# Substitutions in a minibinder against an Actinomycetes DUF4262 protein

The target is a DUF4262 domain-containing protein from Actinomycetes.

Target sequence: MCFECENRDRSGYLERLRGGVAARGWLVQGVEGAGPYPPWAYTIGLSGYGLPELVVTGLPALAAGGLLNNLAAQVLRGSPPTAGERIQLPDGPLVEVVELTEPSVHLVFAAALYGPEIRALQLVHADAQGRFPWSPDYRDGRAGQPVLGPRHAH

Starting binder sequence: QIFSFKPFPGSDEIYIKAFDGNGNYQLYYKDDDGNELLITIPPKDPKDKEEALKKIEKIIEEIKKLQ

Predicted starting complex, target first:
Amino acid sequence: MCFECENRDRSGYLERLRGGVAARGWLVQGVEGAGPYPPWAYTIGLSGYGLPELVVTGLPALAAGGLLNNLAAQVLRGSPPTAGERIQLPDGPLVEVVELTEPSVHLVFAAALYGPEIRALQLVHADAQGRFPWSPDYRDGRAGQPVLGPRHAH
Amino acid sequence: QIFSFKPFPGSDEIYIKAFDGNGNYQLYYKDDDGNELLITIPPKDPKDKEEALKKIEKIIEEIKKLQ
């Protein structure tokens, strides 16, 4: 294992991320699933506007990327979601918004660019029967959408 | 370890390379609207890189459908 190679790769990757954010305002970092770990994705760049980053878990990276890119564009036009809000996505799932408890632990590259005080909102999507992960019947008992913060109290 | 994968025909916005020395692959995709998506593709099993390559092929086919 080459620790110096990993550090150099991280620096070069971060510079690429800075370039993409500078060019577009944000980009989406996805991670495909591996073994027991579901896929997930998050935005990098909304923090530069003083806004929370957006997160999805449990969706393939390409699908998550499309969802997050569309929502990021909406957020920048002045339509940010809030914790506890339910949103019916056009041609997509019903989601409920959850604020992450420790976003810097999960959004490693966003925290690398903006520091540990970033905020992040997860779009928690319902299953085909409209159930959410906090329901015991969610996906008939099959997990697959980790929820990275507590549900908003009403 | 692959530093670059054969260029995707018809687009300069898609390429694949090893992200680090641990067998992770990374795909870069930029759609026609300029939205960027970077995907890290870890191997399911460090000894089974074929599974990661199949995921890459599937992602590329889905991207072709969008163009």

All structures and binding effects described here come from a predictive model, not from experiment.

## Step 1: D20S, N24Y, E36Y

Together, these substitutions are predicted to stabilize the complex. Binder Tyr36 keeps the glutamate's backbone pairing with target Val28 and adds packing against Gly20, Arg24 and Leu27. In a binder loop, Tyr24 reaches target Phe3, while position 20 still has no lasting contact. Elsewhere, binder Lys17 gains a salt bridge to target Asp9. The new aromatic packing plausibly helps, and this design becomes the parent sequence.

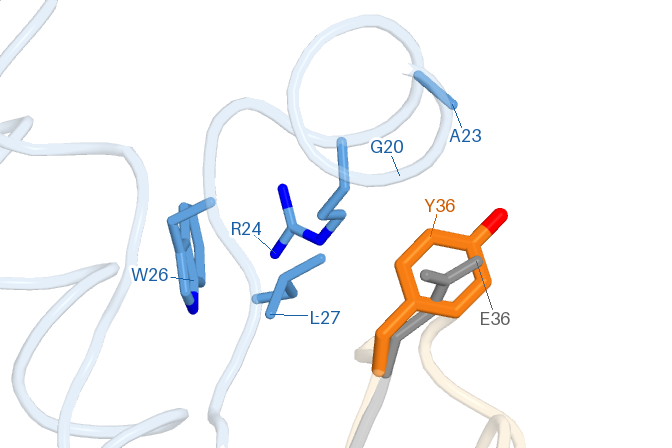
E36Y near target Gly20, Arg24 and Leu27, with the old side chain gray, the new one orange and target residues blue. Each close-up shows one of several predicted models, with close polar atoms joined by dashes; the discussion ignores those that don't recur across predictions.

## Step 2: Y24N, Y36E, L38F

Computed binding goes down. The two reversions give up the tyrosine packing, and the Lys17 salt bridge disappears. On the binder's pairing strand, Phe38 trades leucine's contact with target Tyr13 for Leu17 and Leu27. Its own effect cannot be separated from the reversions.

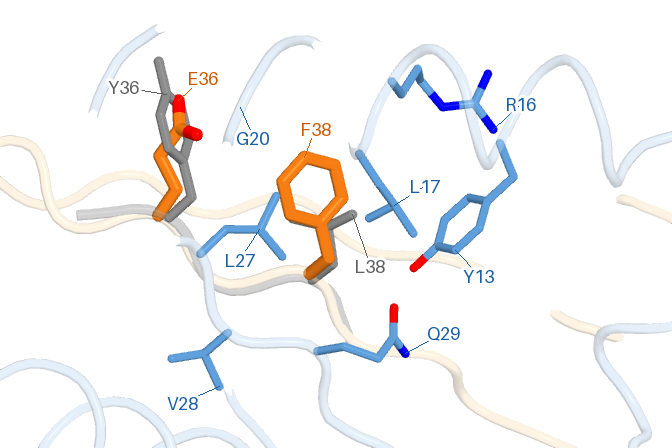
L38F and Y36E beside target Tyr13, Leu17 and Leu27.

## Step 3: L37A

This variant is far less likely to bind, by the model. Binder Leu37 lies against target Val28, Leu62 and Gly65, and with alanine no reliable bound arrangement emerges. A methyl group is probably too small to fill this hydrophobic site.

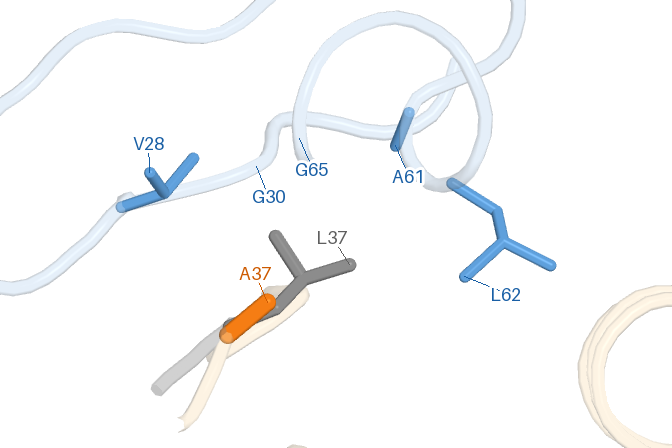
L37A facing target Val28, Leu62 and Gly65.

## Step 4: Y24F, G34A, N35S

The set is predicted to destabilize the complex severely. In the parent sequence, Tyr24 touches target Phe3, Gly34 grazes target Arg24, and Asn35 hydrogen-bonds to that arginine while resting on Asn69. The variant cannot be placed with confidence, so the responsible substitution is unclear.

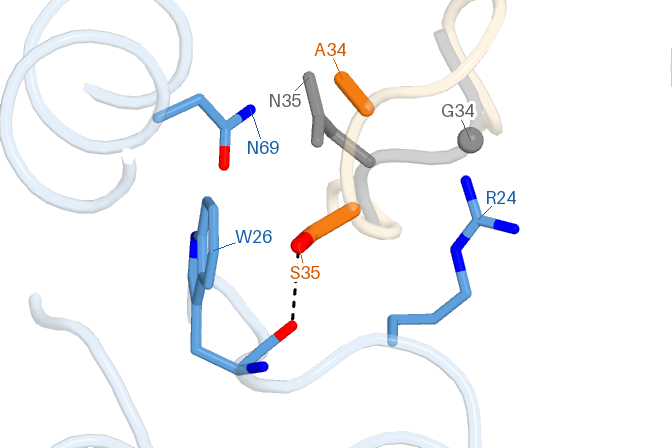
N35S and G34A near target Arg24, Trp26 and Asn69.

## Step 5: Y15L, K17L, F19K

Computed binding holds roughly steady, and the parent sequence stays. On the binder's second strand, Leu17 gives up the salt bridge to target Asp9 but also removes a positive charge near Arg16, effects that may cancel. Lys19 only brushes target Glu6 and Asp9, where phenylalanine lay against Asn7 and Asp9. Position 15 makes no stable contact either way.

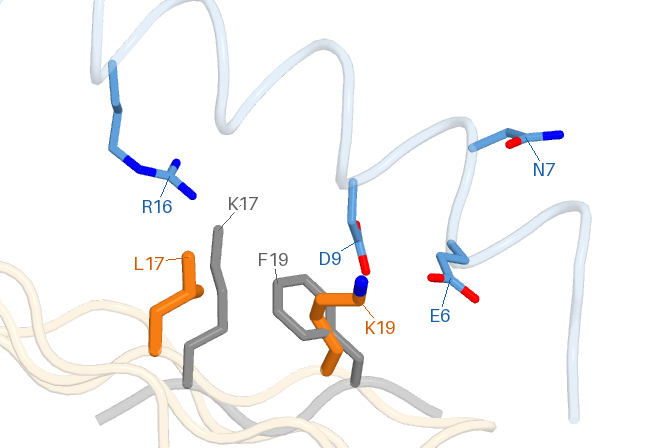
F19K and K17L near target Glu6, Asn7, Asp9 and Arg16.

## Step 6: G23N, D33P, L37F

The variant falls behind in the prediction and has no dependable placement on the target. Binder Gly23 and Asp33 have little or no target contact, though changing them could alter their loops. Phenylalanine may also fit poorly where binder Leu37 sits.

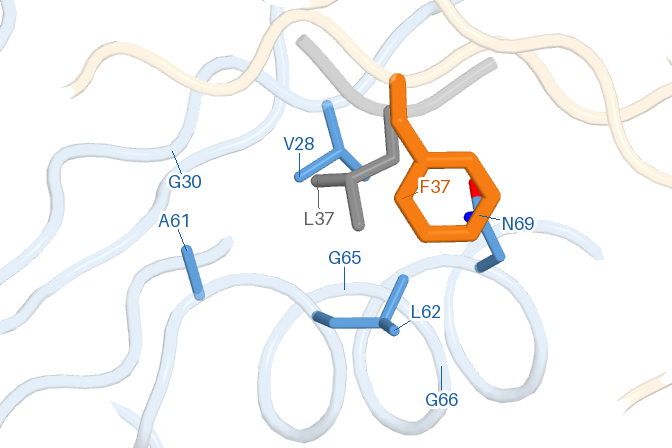
L37F with target Val28, Leu62, Gly65 and Asn69.

## Step 7: P42V

This substitution comes out about level in the prediction and is not kept. The binder's loop proline touches target Val31, Glu32 and Ala34, whereas valine meets Phe3. The Lys17 salt bridge and binder Thr40's hydrogen bond to target Gln29 also vanish, suggesting that these contacts are exchangeable.

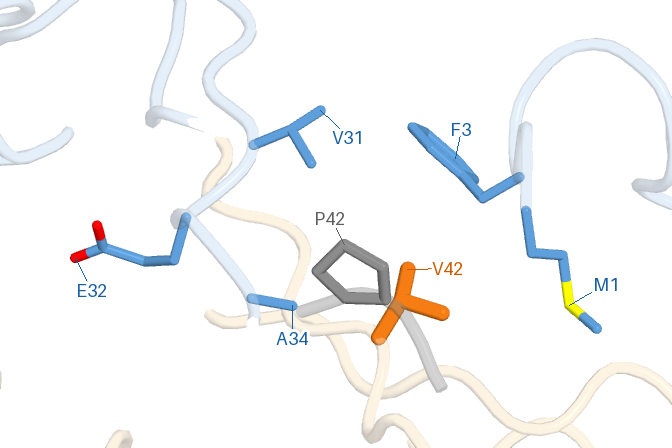
P42V among target Phe3, Val31, Glu32 and Ala34.

## Step 8: Q26L

Leucine here is predicted to diminish binding. Gln26, on the binder's third strand, both lies against target Tyr13 and hydrogen-bonds to it. The variant's position on the target is uncertain, but leucine cannot form side-chain hydrogen bonds, which suggests that this site prefers a polar group.

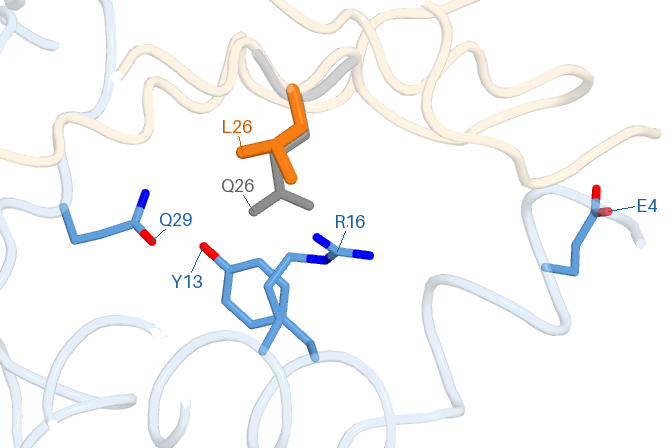
Q26L near target Tyr13, Arg16 and Gln29.

## Step 9: P43A

Computed binding goes up, and Ala43 enters the parent sequence. Neither residue at this loop position holds a target contact. Binder Tyr28 gains a hydrogen bond to target Arg16, while Pro42 leaves target Val31. Removing proline may let the loop settle differently, but the contacts offer no direct explanation.

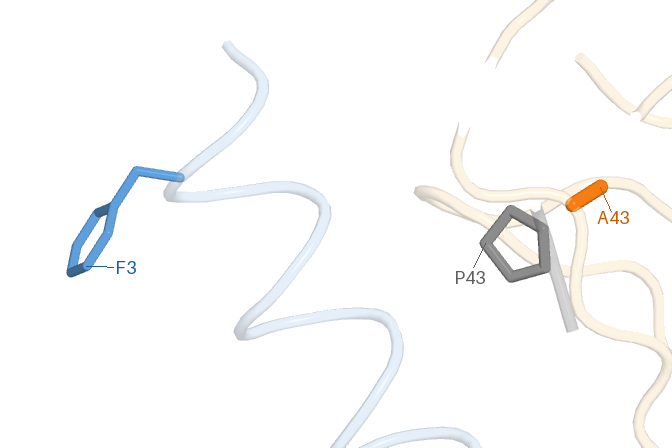
P43A shown with target Phe3.

## Step 10: N22K, Y28F, T40I

This combination is predicted to boost binding and is carried forward. Binder Ile40 gives up threonine's hydrogen bond to target Gln29, but keeps the backbone pairing with Gly30 and Glu32 and extends its packing from Val31 to Phe3. Binder Leu38 now bonds to Gln29 through its backbone.

The other changes look unhelpful: binder Phe28 loses tyrosine's contacts with target Tyr13 and Arg16, and Lys22 places a like charge near target Arg8. Isoleucine's hydrophobic packing is thus a plausible, unproven source of the gain.

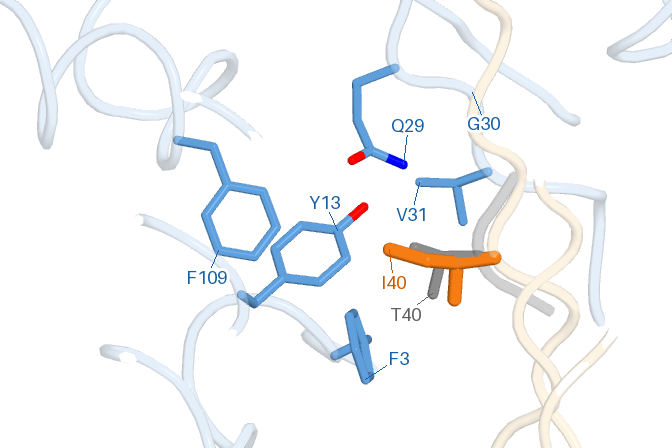
T40I beside target Phe3, Gln29 and Val31.

## Step 11: G23D, G34R, L37F

The model rates this variant much less likely to bind. Binder Asp23 brings negative charge near target Glu6, Phe37 loses leucine's contact with target Val28, and neighboring Tyr36 leaves target Gly20. Binder Arg34 retains the backbone hydrogen bond to target Arg24 but replaces a flexible glycine. Any of these could contribute.

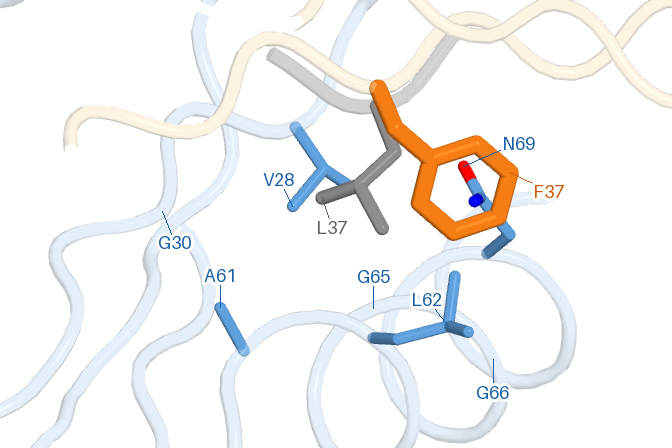
L37F near target Val28, Leu62 and Gly65.

## Step 12: G34D, E62K, I63W

Computed binding drops sharply, and no trustworthy complex is obtained. In the parent sequence's helix, Ile63 rests on target Leu62 and Glu62 skims it. Tryptophan may be too bulky there, although losing binder Gly34 could also explain the result.

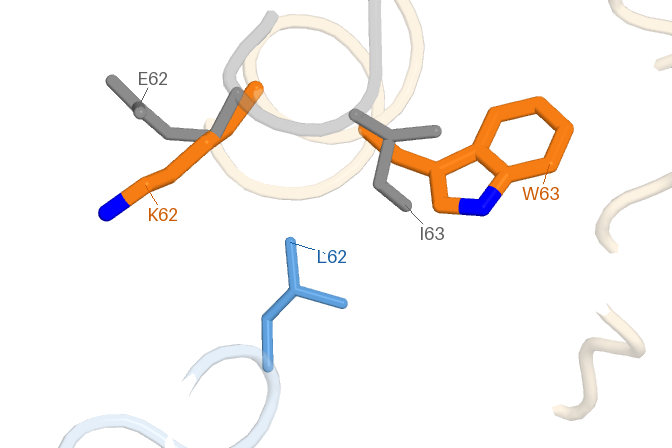
I63W and E62K beside target Leu62.

## Step 13: L38Q, I40V, P42A

These substitutions are predicted to destabilize the complex. The strand pairing survives, but binder Gln38 loses leucine's contacts with target Tyr13 and Gln29, Val40 exchanges target Val31 for Tyr13, and Ala42 only grazes target Ala34. Binder Gln26 also loses its hydrogen bond to Tyr13. Thinner packing along the strand may be responsible.

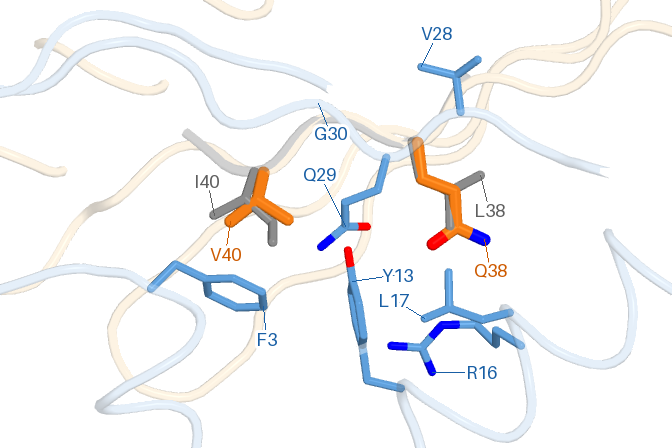
I40V and L38Q near target Phe3, Tyr13 and Gln29.

## Step 14: G34K

Alone, this substitution is predicted to diminish binding greatly. The binder's backbone hydrogen bond to target Arg24 is lost, and adjacent Asn35 releases both Arg24 and Asn69. Alanine, arginine and aspartate here also accompany large predicted losses, so charge alone is an unlikely cause. The backbone probably needs a conformation that glycine adopts most easily.

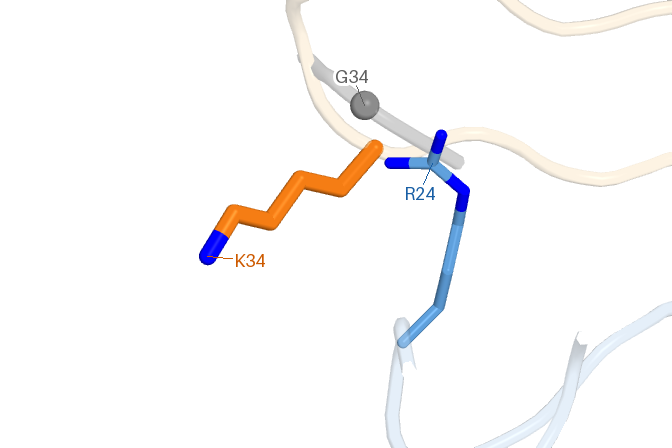
G34K next to target Arg24.

## Step 15: L37V

Valine comes out behind in the prediction. It still touches target Gly65 but no longer reaches Val28 or Leu62. Considered with alanine and phenylalanine, this suggests that the site selects for leucine's length and shape as well as its hydrophobicity.

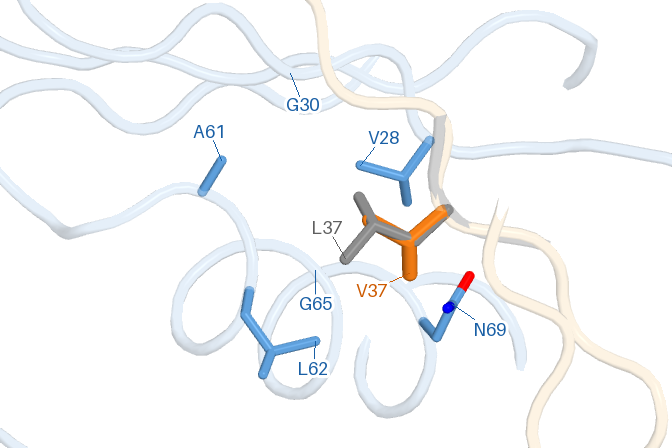
L37V facing target Val28, Leu62 and Gly65.

## Step 16: S4E, Y24N, L38N

This variant comes out ahead in the prediction and is kept. Glu4, on the binder's first strand, forms a salt bridge with target Arg16 where serine had no lasting contact. Binder Asn24 replaces ring packing on target Phe3 with a hydrogen bond to its backbone. Binder Lys17 pairs with target Asp9, and Phe19 settles against Arg8 and Asp9.

Binder Asn38 keeps its strand pairing but loses target Tyr13 and Gln29, while Ile40 leaves target Val31 and Gln26 loses its Tyr13 hydrogen bond. The new charge pairs may outweigh these losses, though no substitution is tested alone.

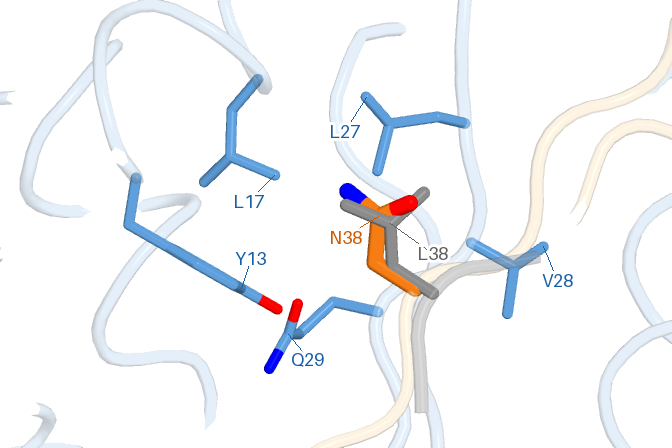
L38N near target Tyr13, Leu17 and Leu27.

## The resulting design

Step 16 gives the best design overall, with a confidently modelled interface and a far better predicted chance of binding than the start. It carries S4E, D20S, N22K, Y28F, E36Y, L38N, T40I and P43A, with position 24 back to asparagine.

Final binder sequence: QIFEFKPFPGSDEIYIKAFSGKGNYQLFYKDDDGNYLNIIIPAKDPKDKEEALKKIEKIIEEIKKLQ

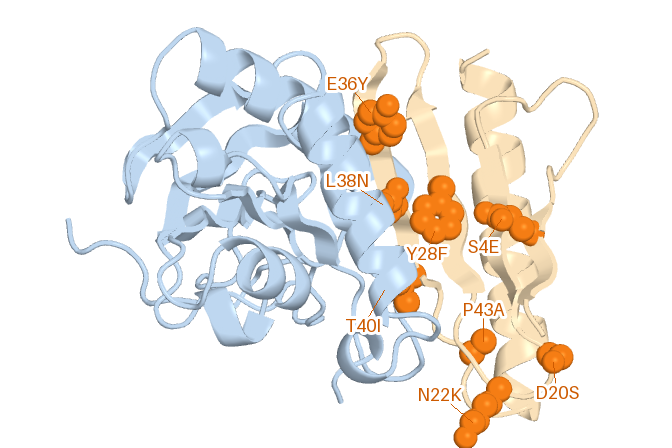
The final complex, with the target pale blue, the binder pale orange and side chains that differ from the start as orange spheres.

## What the target wants from a binder

The predictions favor a binder strand whose positions 36, 38 and 40 pair through the backbone with target Val28, Gly30 and Glu32. Single substitutions give the clearest support for three binder residues: Leu37 against target Val28, Leu62 and Gly65; Gly34 beside target Arg24; and polar Gln26 near target Tyr13.

Combined substitutions suggest, less firmly, tyrosine at binder position 36, isoleucine at 40 and an acidic residue at 4 opposite target Arg16. The favored design also retains Asn35 against target Arg24 and Asn69, and Ile63 against target Leu62. Alanine is preferred to proline at 43, while positions 24, 38 and 42 accept more than one side chain, depending on context.

The predictions argue against replacing binder Gly34, shrinking or enlarging Leu37, and putting leucine in place of Gln26.